Design review of a minibinder against a mycobacterial SnoaL-like protein

Target, a SnoaL-like domain-containing protein from Mycobacterium (possibly one domain of it): MAADGHPIEGVGSVSFDVADRLAIINLFGAYAYTYDHNRLDEFRRLFTESPELVLLHEGQPLSADIGTVMELLAARKAAFKAENNQRRHALNSFWFSSQGADEATGHCYVQVFAIKDGGPPAADLTGCYDFTAVKGDGRWRFSRWVVGIDQTQPGTA

Starting binder, 67 residues: MSKPLIKAGSKELSREIIAQAFAEGTATLLNGMVKVDEVALEADGKKYAVPKKLVIEYMVKNDIVFG

The two are predicted to dock like this:
């Protein structure tokens, strides 16, 4: 599907497979849990073999292959561990812009809290994820993932 | 020779990383394919090969996040 954004006209539609919707939503929970608990081999399995991975940084896309992204995530987790900085991702506000039998697109919000040195949770960053999920061999996985972290983007206010 | 592993879209980000690679003596002008342990970055009409490790360390240090 050629995405020109997330059209409002489809919001409220009941024309979608509920079991597929729940399976896709579960991917986001697994995303947050496996990343936060440093289970990166399981995190990797939430994605297709060669997904499109994009970071929007200062309003510009930066893309990388999944192998490089996994190395970056591992290095980032190691840095957090060395600083006794536990993380908690909260994913929410799901908007499915389309859903067919074997492909779905949409976005959600993310909030990340830092728990440093066993202290109180503090808000660290916020952002948006845009996704494409595809069904293959009876399983949904992400084939496209776009990360936009508010702290590194021009304001949209 | 493998494809570039990271493609930076931001001119400013690429310039910053290339500048750091030059300061460390690890940037080279690219006239072919990058090696598996390198990333190709472009600034001011020139392509450079820089170490992948340097790019990853830069992104971690500066909170440039894919997740």
């Amino acid at each position: 599907m050629a995405a020109d954004g997330h059209p409002i006209e489809g919001v409220g539609s009941v024309s979608f497979d509920v079991a597929d919707r729940l399976a896709i939503i579960n991917l986001f929970g697994a995303y947050a849990y496996t990343y936060d608990h440093n289970r990166l081999d399981e995190f990797r399995r939430l994605f297709t073999e060669s997904p499109e991975l994009v970071l929007l940084h200062e309003g510009q896309p930066l893309s990388a292959d999944i192998g490089t992204v996994m190395e970056l995530l591992a290095a980032r987790k190691a840095a957090f561990k060395a600083e006794n900085n536990q993380r908690r991702h909260a994913l929410n506000s799901f908007w499915f812009s389309s859903q067919g039998a074997d492909e779905a697109t949409g976005h959600c919000y993310v909030q990340v809290f830092a728990i440093k040195d066993g202290g109180p949770p503090a808000a660290d960053l916020t952002g948006c994820y845009d996704f494409t999920a595809v069904k293959g061999d009876g399983r949904w996985r992400f084939s496209r993932w776009v990360v936009g972290i508010d702290q590194t983007q021009p304001g949209t206010a | 020779m493998s494809k570039p592993l990271i493609k930076a879209g931001s001119k400013e980000l690429s310039r910053e990383i290339i500048a750091q690679a030059f300061a460390e003596g690890t940037a080279t002008l690219l006239n072919g394919m990058v090696k598996v342990d390198e990333v190709a970055l472009e600034a001011d009409g020139k392509k450079y090969a820089v170490p992948k490790k340097l790019v990853i360390e830069y992104m971690v240090k500066n909170d440039i996040v894919f997740g």

The site combined a target strand surface, including L53, V54, L55 and L62, with a helical stretch carrying V69, E71, L72, A75 and R76. The binder's second helix laid I56, M59 and V60 against this stretch, while binder K52 and D63 formed salt bridges with target E71 and R76. In the binder's tail, F66 packed among the nonpolar residues and the G67 backbone hydrogen-bonded to target H89 and Y129.

All structures and effects on binding described here were computed predictions, not measurements. Every mutation was in the binder, and each variant was made from, and compared with, the best design so far, called the working design.

1. L5T near the N-terminus and F66L in the tail ranked about level with the start, which remained the working design. Binder L5 had grazed target A64 and T68, and F66 had packed against target L53, V54, L55, L62, V69 and L72. The variant gave no reliable pose, so the fate of these contacts was unknown.

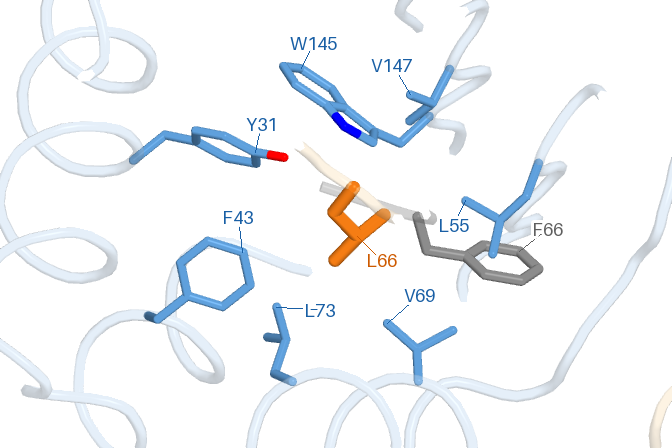
F66L near target Y31, F43, L55 and V69, with the old side chain in gray, the new one in orange and target residues in blue. Only one of the repeated predictions is pictured each time, with dashes for its possible hydrogen bonds; a bond that most other predictions lack is treated as absent in the text.

2. K7R, in the N-terminal loop, left the modelled interface essentially as good as before and was not kept. Lysine had only brushed target S63, whereas arginine made a backbone-to-backbone hydrogen bond with it. The swap preserved the positive charge, and the new bond brought no evident benefit.

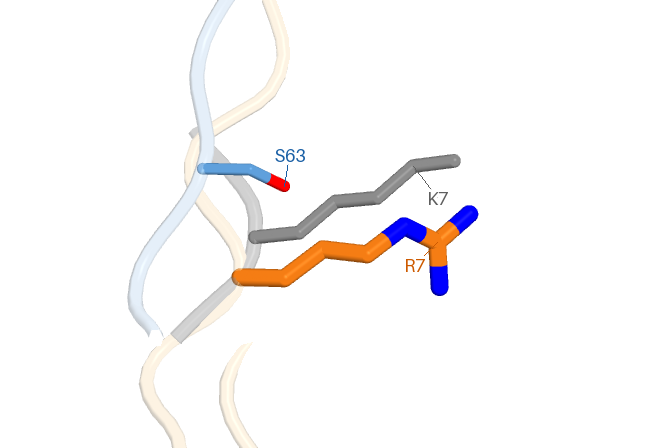
K7R beside target S63.

3. V60I, in the second helix, ranked worse and was dropped. Valine had packed against target A75 and R76. Isoleucine's extra carbon may have crowded that spot, but the variant could not be placed reliably enough to tell.

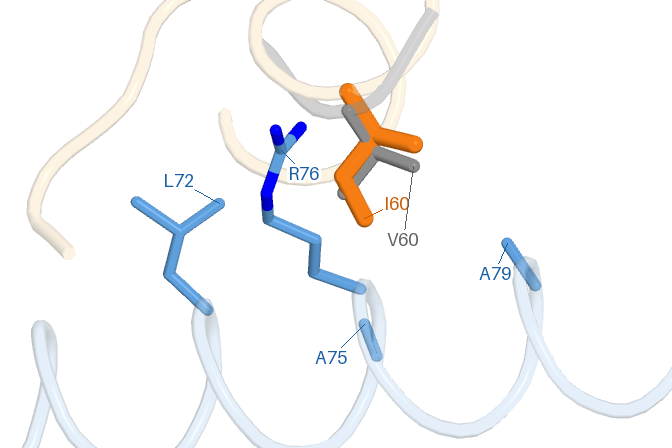
V60I with target L72, A75, R76 and A79.

4. With A27V, in the loop after the first helix, the modelled interface improved greatly, and this became the working design. Alanine had made no steady contact, but valine packed on target L62 and the pose shifted. Binder T28 gained a backbone-to-backbone hydrogen bond with target S63, and binder L29 and L30 settled on target S63 and L62, while binder S10 left target Q60. The larger nonpolar side chain probably helped seat the whole loop along the target strand.

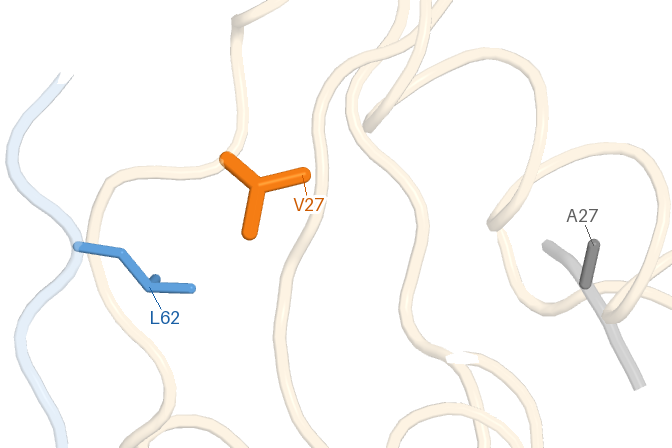
A27V beside target L62, with the old binder laid onto the new pose.

5. V34S, further along that loop, made no appreciable difference to the ranking and was not kept. Neither valine nor the smaller, polar serine touched the target steadily, which fitted the result.

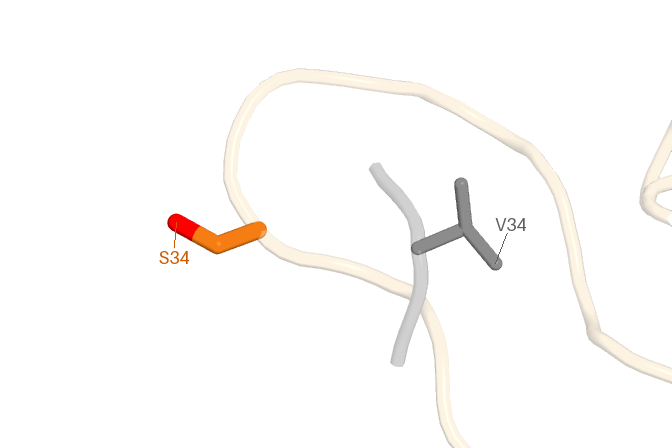
V34S, with the old binder laid onto the new pose and no target residue close enough to draw.

6. A40S in the first strand, with F66L, was expected to reduce affinity and was discarded. Binder position 40 had no steady contact either way. Leucine at 66 gave up phenylalanine's packing on target L53, V54, L55 and L62, instead meeting target F43, V69 and V147 and hydrogen-bonding through its backbone to target Y31 and Y129. Binder V65 lost target I149, and binder G67 lost its bond to target Y129. This rearrangement of the tail was the likelier cost, though neither mutation was isolated.

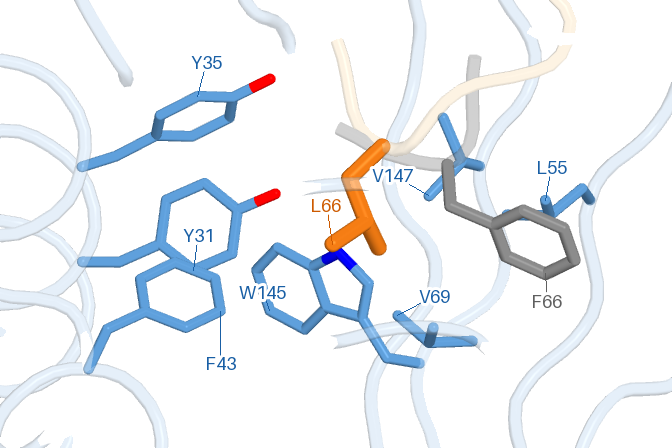
F66L among target Y31, Y35, F43, L55, V69, W145 and V147.

7. I56A in the second helix and D63K just beyond it made the modelled interaction much weaker, and both were dropped. Binder I56 had packed on target E71 and L72, and binder D63 had paired with target R76. Alanine offered less packing surface and lysine would be expected to repel arginine, but no dependable pose emerged to support either explanation.

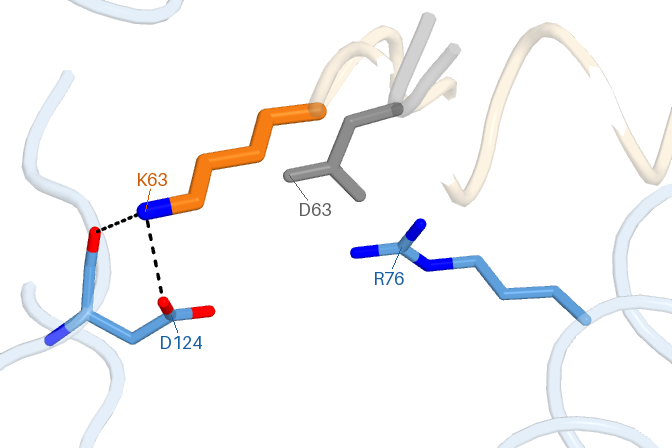
D63K with target R76 and D124.

8. G67V, at the C-terminus, ranked worse and was not adopted. Glycine's backbone bonds to target H89 and Y129 gave way to valine packing on target Y31, Y35, L73 and H89. Elsewhere, binder L30 lost target L62, and binder N31 and K52 lost hydrogen bonds to target D65 and T68. In this setting, the added nonpolar contact apparently did not repay those losses.

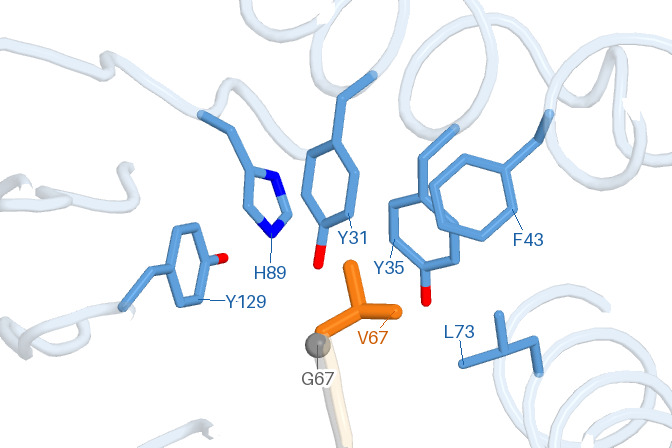
G67V among target Y31, Y35, F43, L73, H89 and Y129.

9. When the loop mutations L29N and V34S accompanied G67V, the modelled interface deteriorated sharply, and the working design stayed as it was. Binder V67 packed on target Y31, Y35, F43 and L73, but N29 lost leucine's contact with target S63, and S34 made no steady contact. The pose shifted, taking binder V27 and L30 off target L62 and breaking the backbone pairing of binder T28 with target S63. Binder F66 gained target S63, seemingly poor compensation for the loop's lost grip.

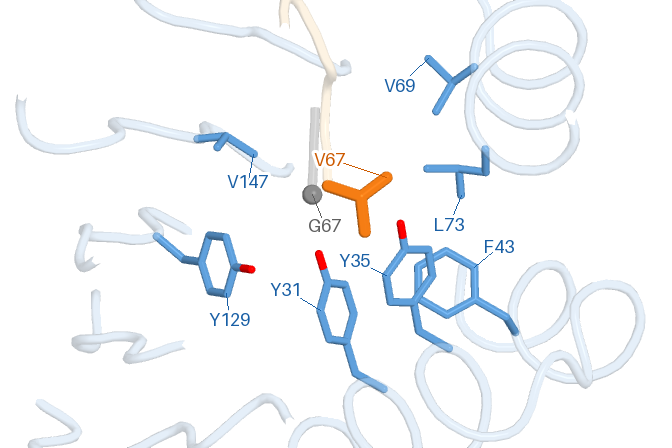
G67V with target Y31, Y35, F43, V69, L73, Y129 and V147.

10. V34S, F66L and G67V together ranked far better and were all carried forward. Binder L66 kept phenylalanine's packing on target L53, V54, L55, A64 and V69, exchanging L62 and L72 for S63. Binder V67 packed on target Y35, F43, V69 and L73, and its backbone bonded to Y35. Binder S34 only grazed the target, but neighboring G32 and M33 gained backbone bonds to target T68. Among the losses was the contact of binder V27 with target L62. None of these mutations had helped in earlier variants, which suggested cooperation: the smaller residue at 66 may have let valine fit beside it.

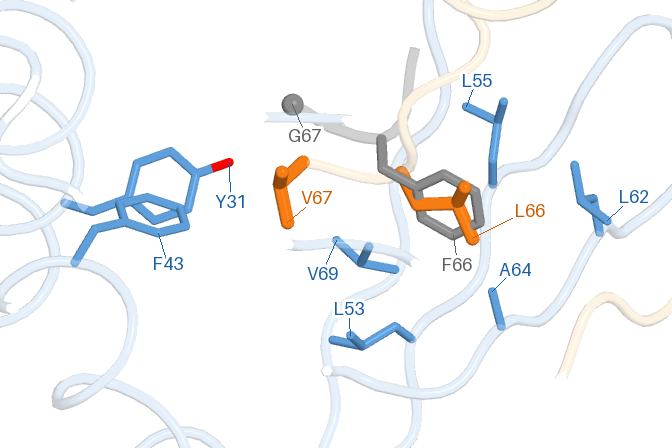
F66L and G67V with target Y31, F43, L53, L55, L62, A64 and V69.

11. The loop mutations L29N and V36T were expected to reduce affinity substantially and were rejected. Binder N29 lost leucine's packing on target S63, while position 36 had no steady contact before or after. The pose shifted so that binder K7 and G9 paired with the target backbone at S63 and P61, and binder T28 and L30 lost their pairing with target S63. The N-terminal segment appeared to be a poorer partner for this strand.

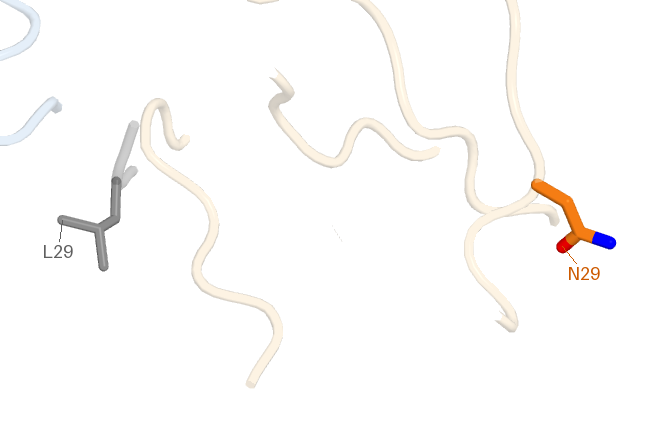
L29N, with the old binder laid onto the new pose and no target residue near enough to show.

12. Pairing L29N with A40S made the modelled interaction stronger, giving a new working design. Binder N29 touched target L62 and S63 only lightly, and S40 had no steady contact. Binder N31 gained packing on target A64, and the S34 backbone bonded to target T68 as binder G32 lost its own bond there. The loop stayed on the strand this time, although the contacts did not explain why L29N fared so differently with another partner.

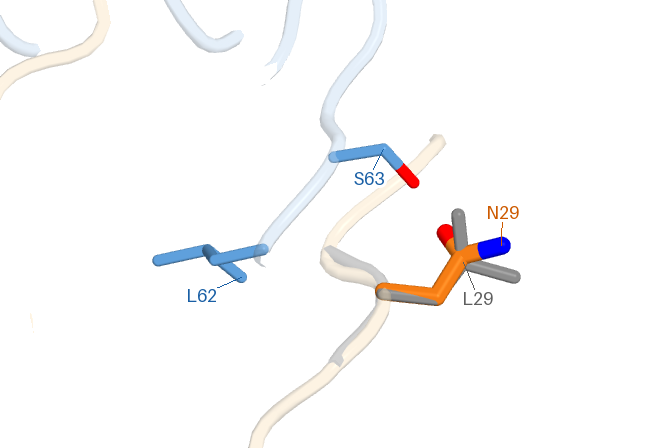
L29N beside target L62 and S63.

13. T28S and S34E in the loop, with L66V in the tail, ranked far worse and were dropped. Binder S28 preserved threonine's backbone bonds to target S63. Binder E34 packed on target G67, but lost the bond to target T68 and put a negative charge near target D65. The shorter binder V66 packed on target L55, V69 and L72, losing L53, V54, S63 and A64. Charge repulsion and reduced reach were both plausible causes.

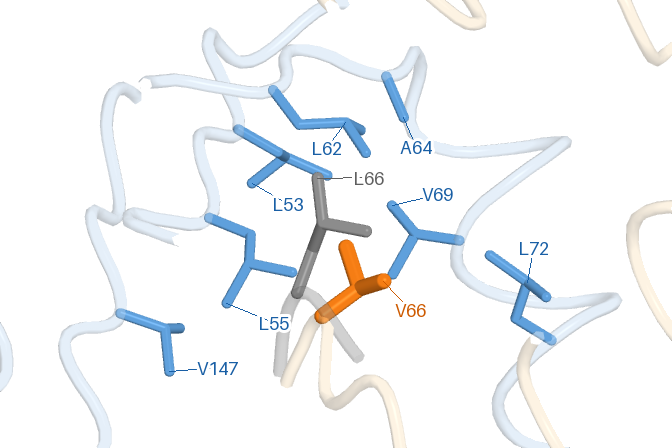
L66V among target L53, L55, L62, A64, V69, L72 and V147.

14. With F22Y in the first helix, V60I and L66Q, the modelled interface deteriorated severely, and none was kept. The binder took a different pose. Its Y22 met target H57, where phenylalanine had brushed target L62, and its I60 moved from target A75 and R76 to L72. Binder Q66 left leucine's site for target L125. A polar amide probably suited that largely nonpolar site poorly, though V60I had also ranked worse alone.

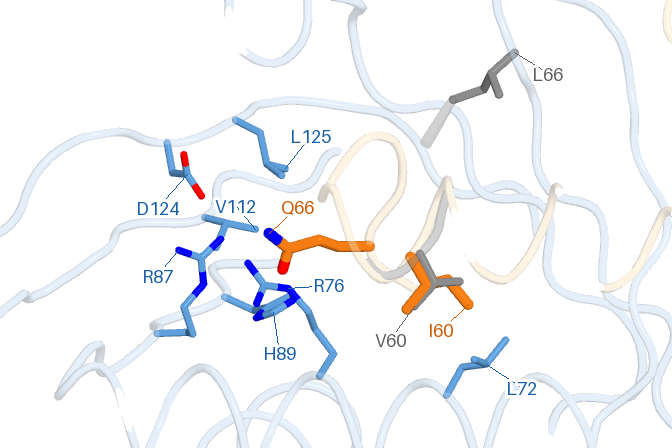
L66Q and V60I with target L72, R76, H89, D124 and L125, the old binder laid onto the new pose.

15. N31F, in the loop, left predicted affinity about the same and was not retained. Asparagine had packed on target A64 and hydrogen-bonded to the backbone of target D65. Phenylalanine packed across target S63, A64 and D65, while binder I64 lost target L55. The broader packing may have roughly offset the losses.

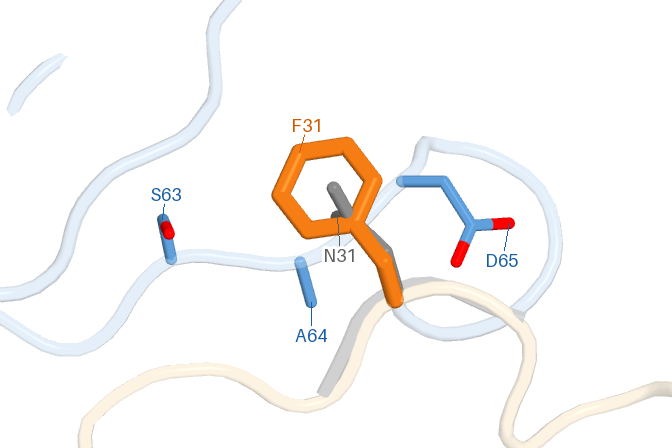
N31F against target S63, A64 and D65.

16. The reversions N29L, S34V and L66F made the modelled interaction far weaker and were discarded. Binder L29 regained target S63 and F66 regained target L62 and L72, but V34 had no steady contact. Binder L30, M33 and residue 34 lost backbone bonds to target T68, and binder G32 lost one to target D65. As in variants 8 and 9, F66 beside V67 came with a loss of loop contacts, suggesting that the pair was too bulky.

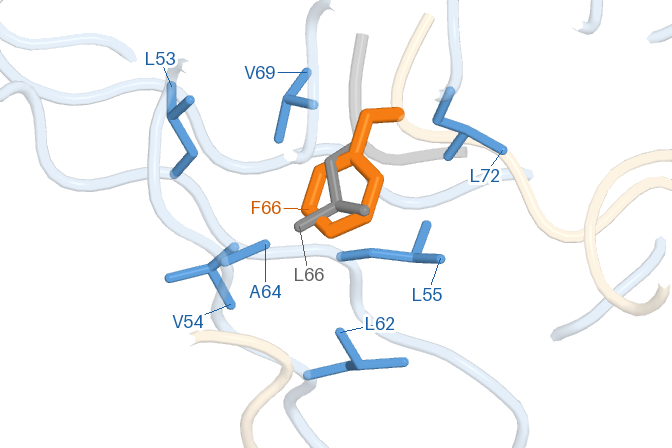
L66F among target L53, V54, L55, L62, A64, V69 and L72.

17. D63E, just past the second helix, ranked about the same, so aspartate stayed. Glutamate kept the salt bridge with target R76, but the longer side chain also came near the negative charge of target D124. Either acid seemed able to serve.

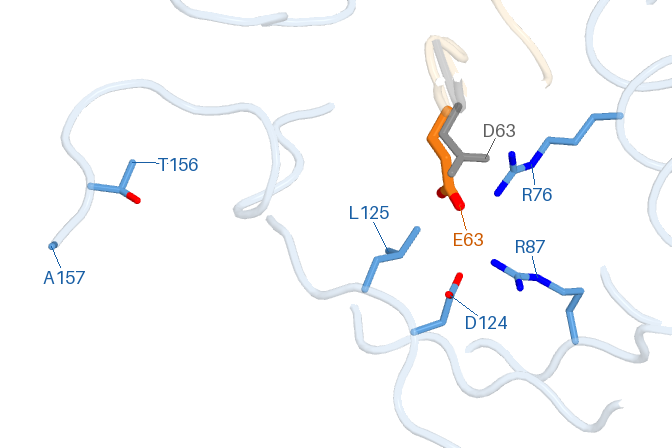
D63E with target R76, R87, D124, L125, T156 and A157.

18. M33N, D63I and L66Y, spanning loop and tail, were expected to reduce affinity greatly and were not kept. Binder N33 lost methionine's packing and backbone bond at target T68, which binder L30 and S34 also released. Binder I63 traded the salt bridge with target R76 for packing on target H57. The bulky binder Y66 kept only target L55 of leucine's partners and added V147. With several anchors disturbed at once, no single mutation could be blamed.

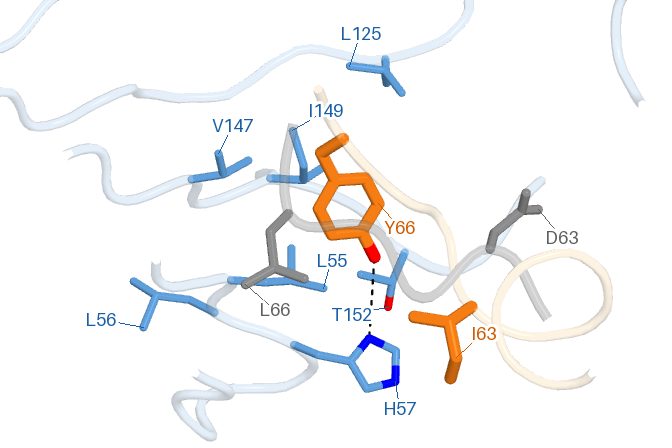
L66Y and D63I with target L55, H57, L125, V147 and I149, the old binder laid onto the new pose.

19. K52I in the second helix and V67T at the C-terminus ranked much worse and were dropped. Binder I52 could not replace lysine's salt bridge and scarcely reached target E71. Binder T67 kept target F43 but lost Y35, V69 and L73, its backbone bonding to target Y129 instead. Threonine resembles valine in shape, so its hydroxyl may have been unwelcome in this nonpolar pocket, though the lost salt bridge could equally have mattered.

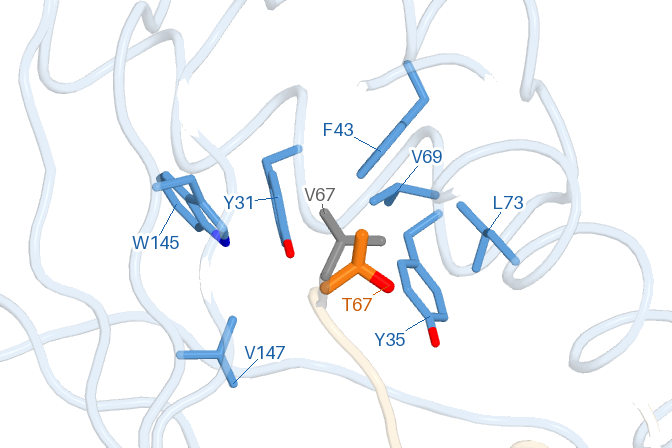
V67T among target Y31, Y35, F43, V69, L73, W145 and V147.

The best design overall was variant 12, carrying A27V, L29N, V34S, A40S, F66L and G67V. It ranked far better than the start, and its interface was predicted with confidence.

Final binder: MSKPLIKAGSKELSREIIAQAFAEGTVTNLNGMSKVDEVSLEADGKKYAVPKKLVIEYMVKNDIVLV

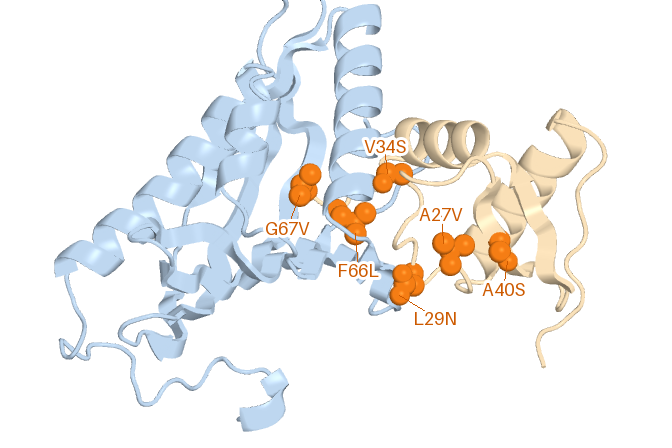
The final complex, with the target in pale blue, the binder in pale orange and side chains that differ from the start as orange spheres.

The predictions favored a binder that held this target with a tail, a loop and a helix. The tail did best with moderately sized nonpolar side chains: binder L66 against target L53, V54, L55 and V69, and binder V67 against target Y35, F43, V69 and L73. These helped only when introduced together, alongside S34. With V67 in place, variants carrying an aromatic, shorter or polar residue at 66, or threonine at 67, ranked far worse, though each had other mutations too.

The loop worked largely through its backbone, with binder T28 and L30 pairing with target S63, and binder residues 30 to 34 bonding to target D65 and T68. Valine at binder position 27 appeared to establish this arrangement, although its own contact did not last. Position 31 accepted asparagine or phenylalanine, and position 34 did best with a small, uncharged serine.

Along and just beyond the helix, the predictions favored nonpolar binder I56, M59 and V60 over target E71, L72, A75 and R76, flanked by a positive charge at binder 52 for target E71 and either acid at binder 63 for target R76. They argued against enlarging V60 to isoleucine, removing either salt bridge, placing an acid near target D65, or gaining tail packing at the cost of the loop's hold on the strand.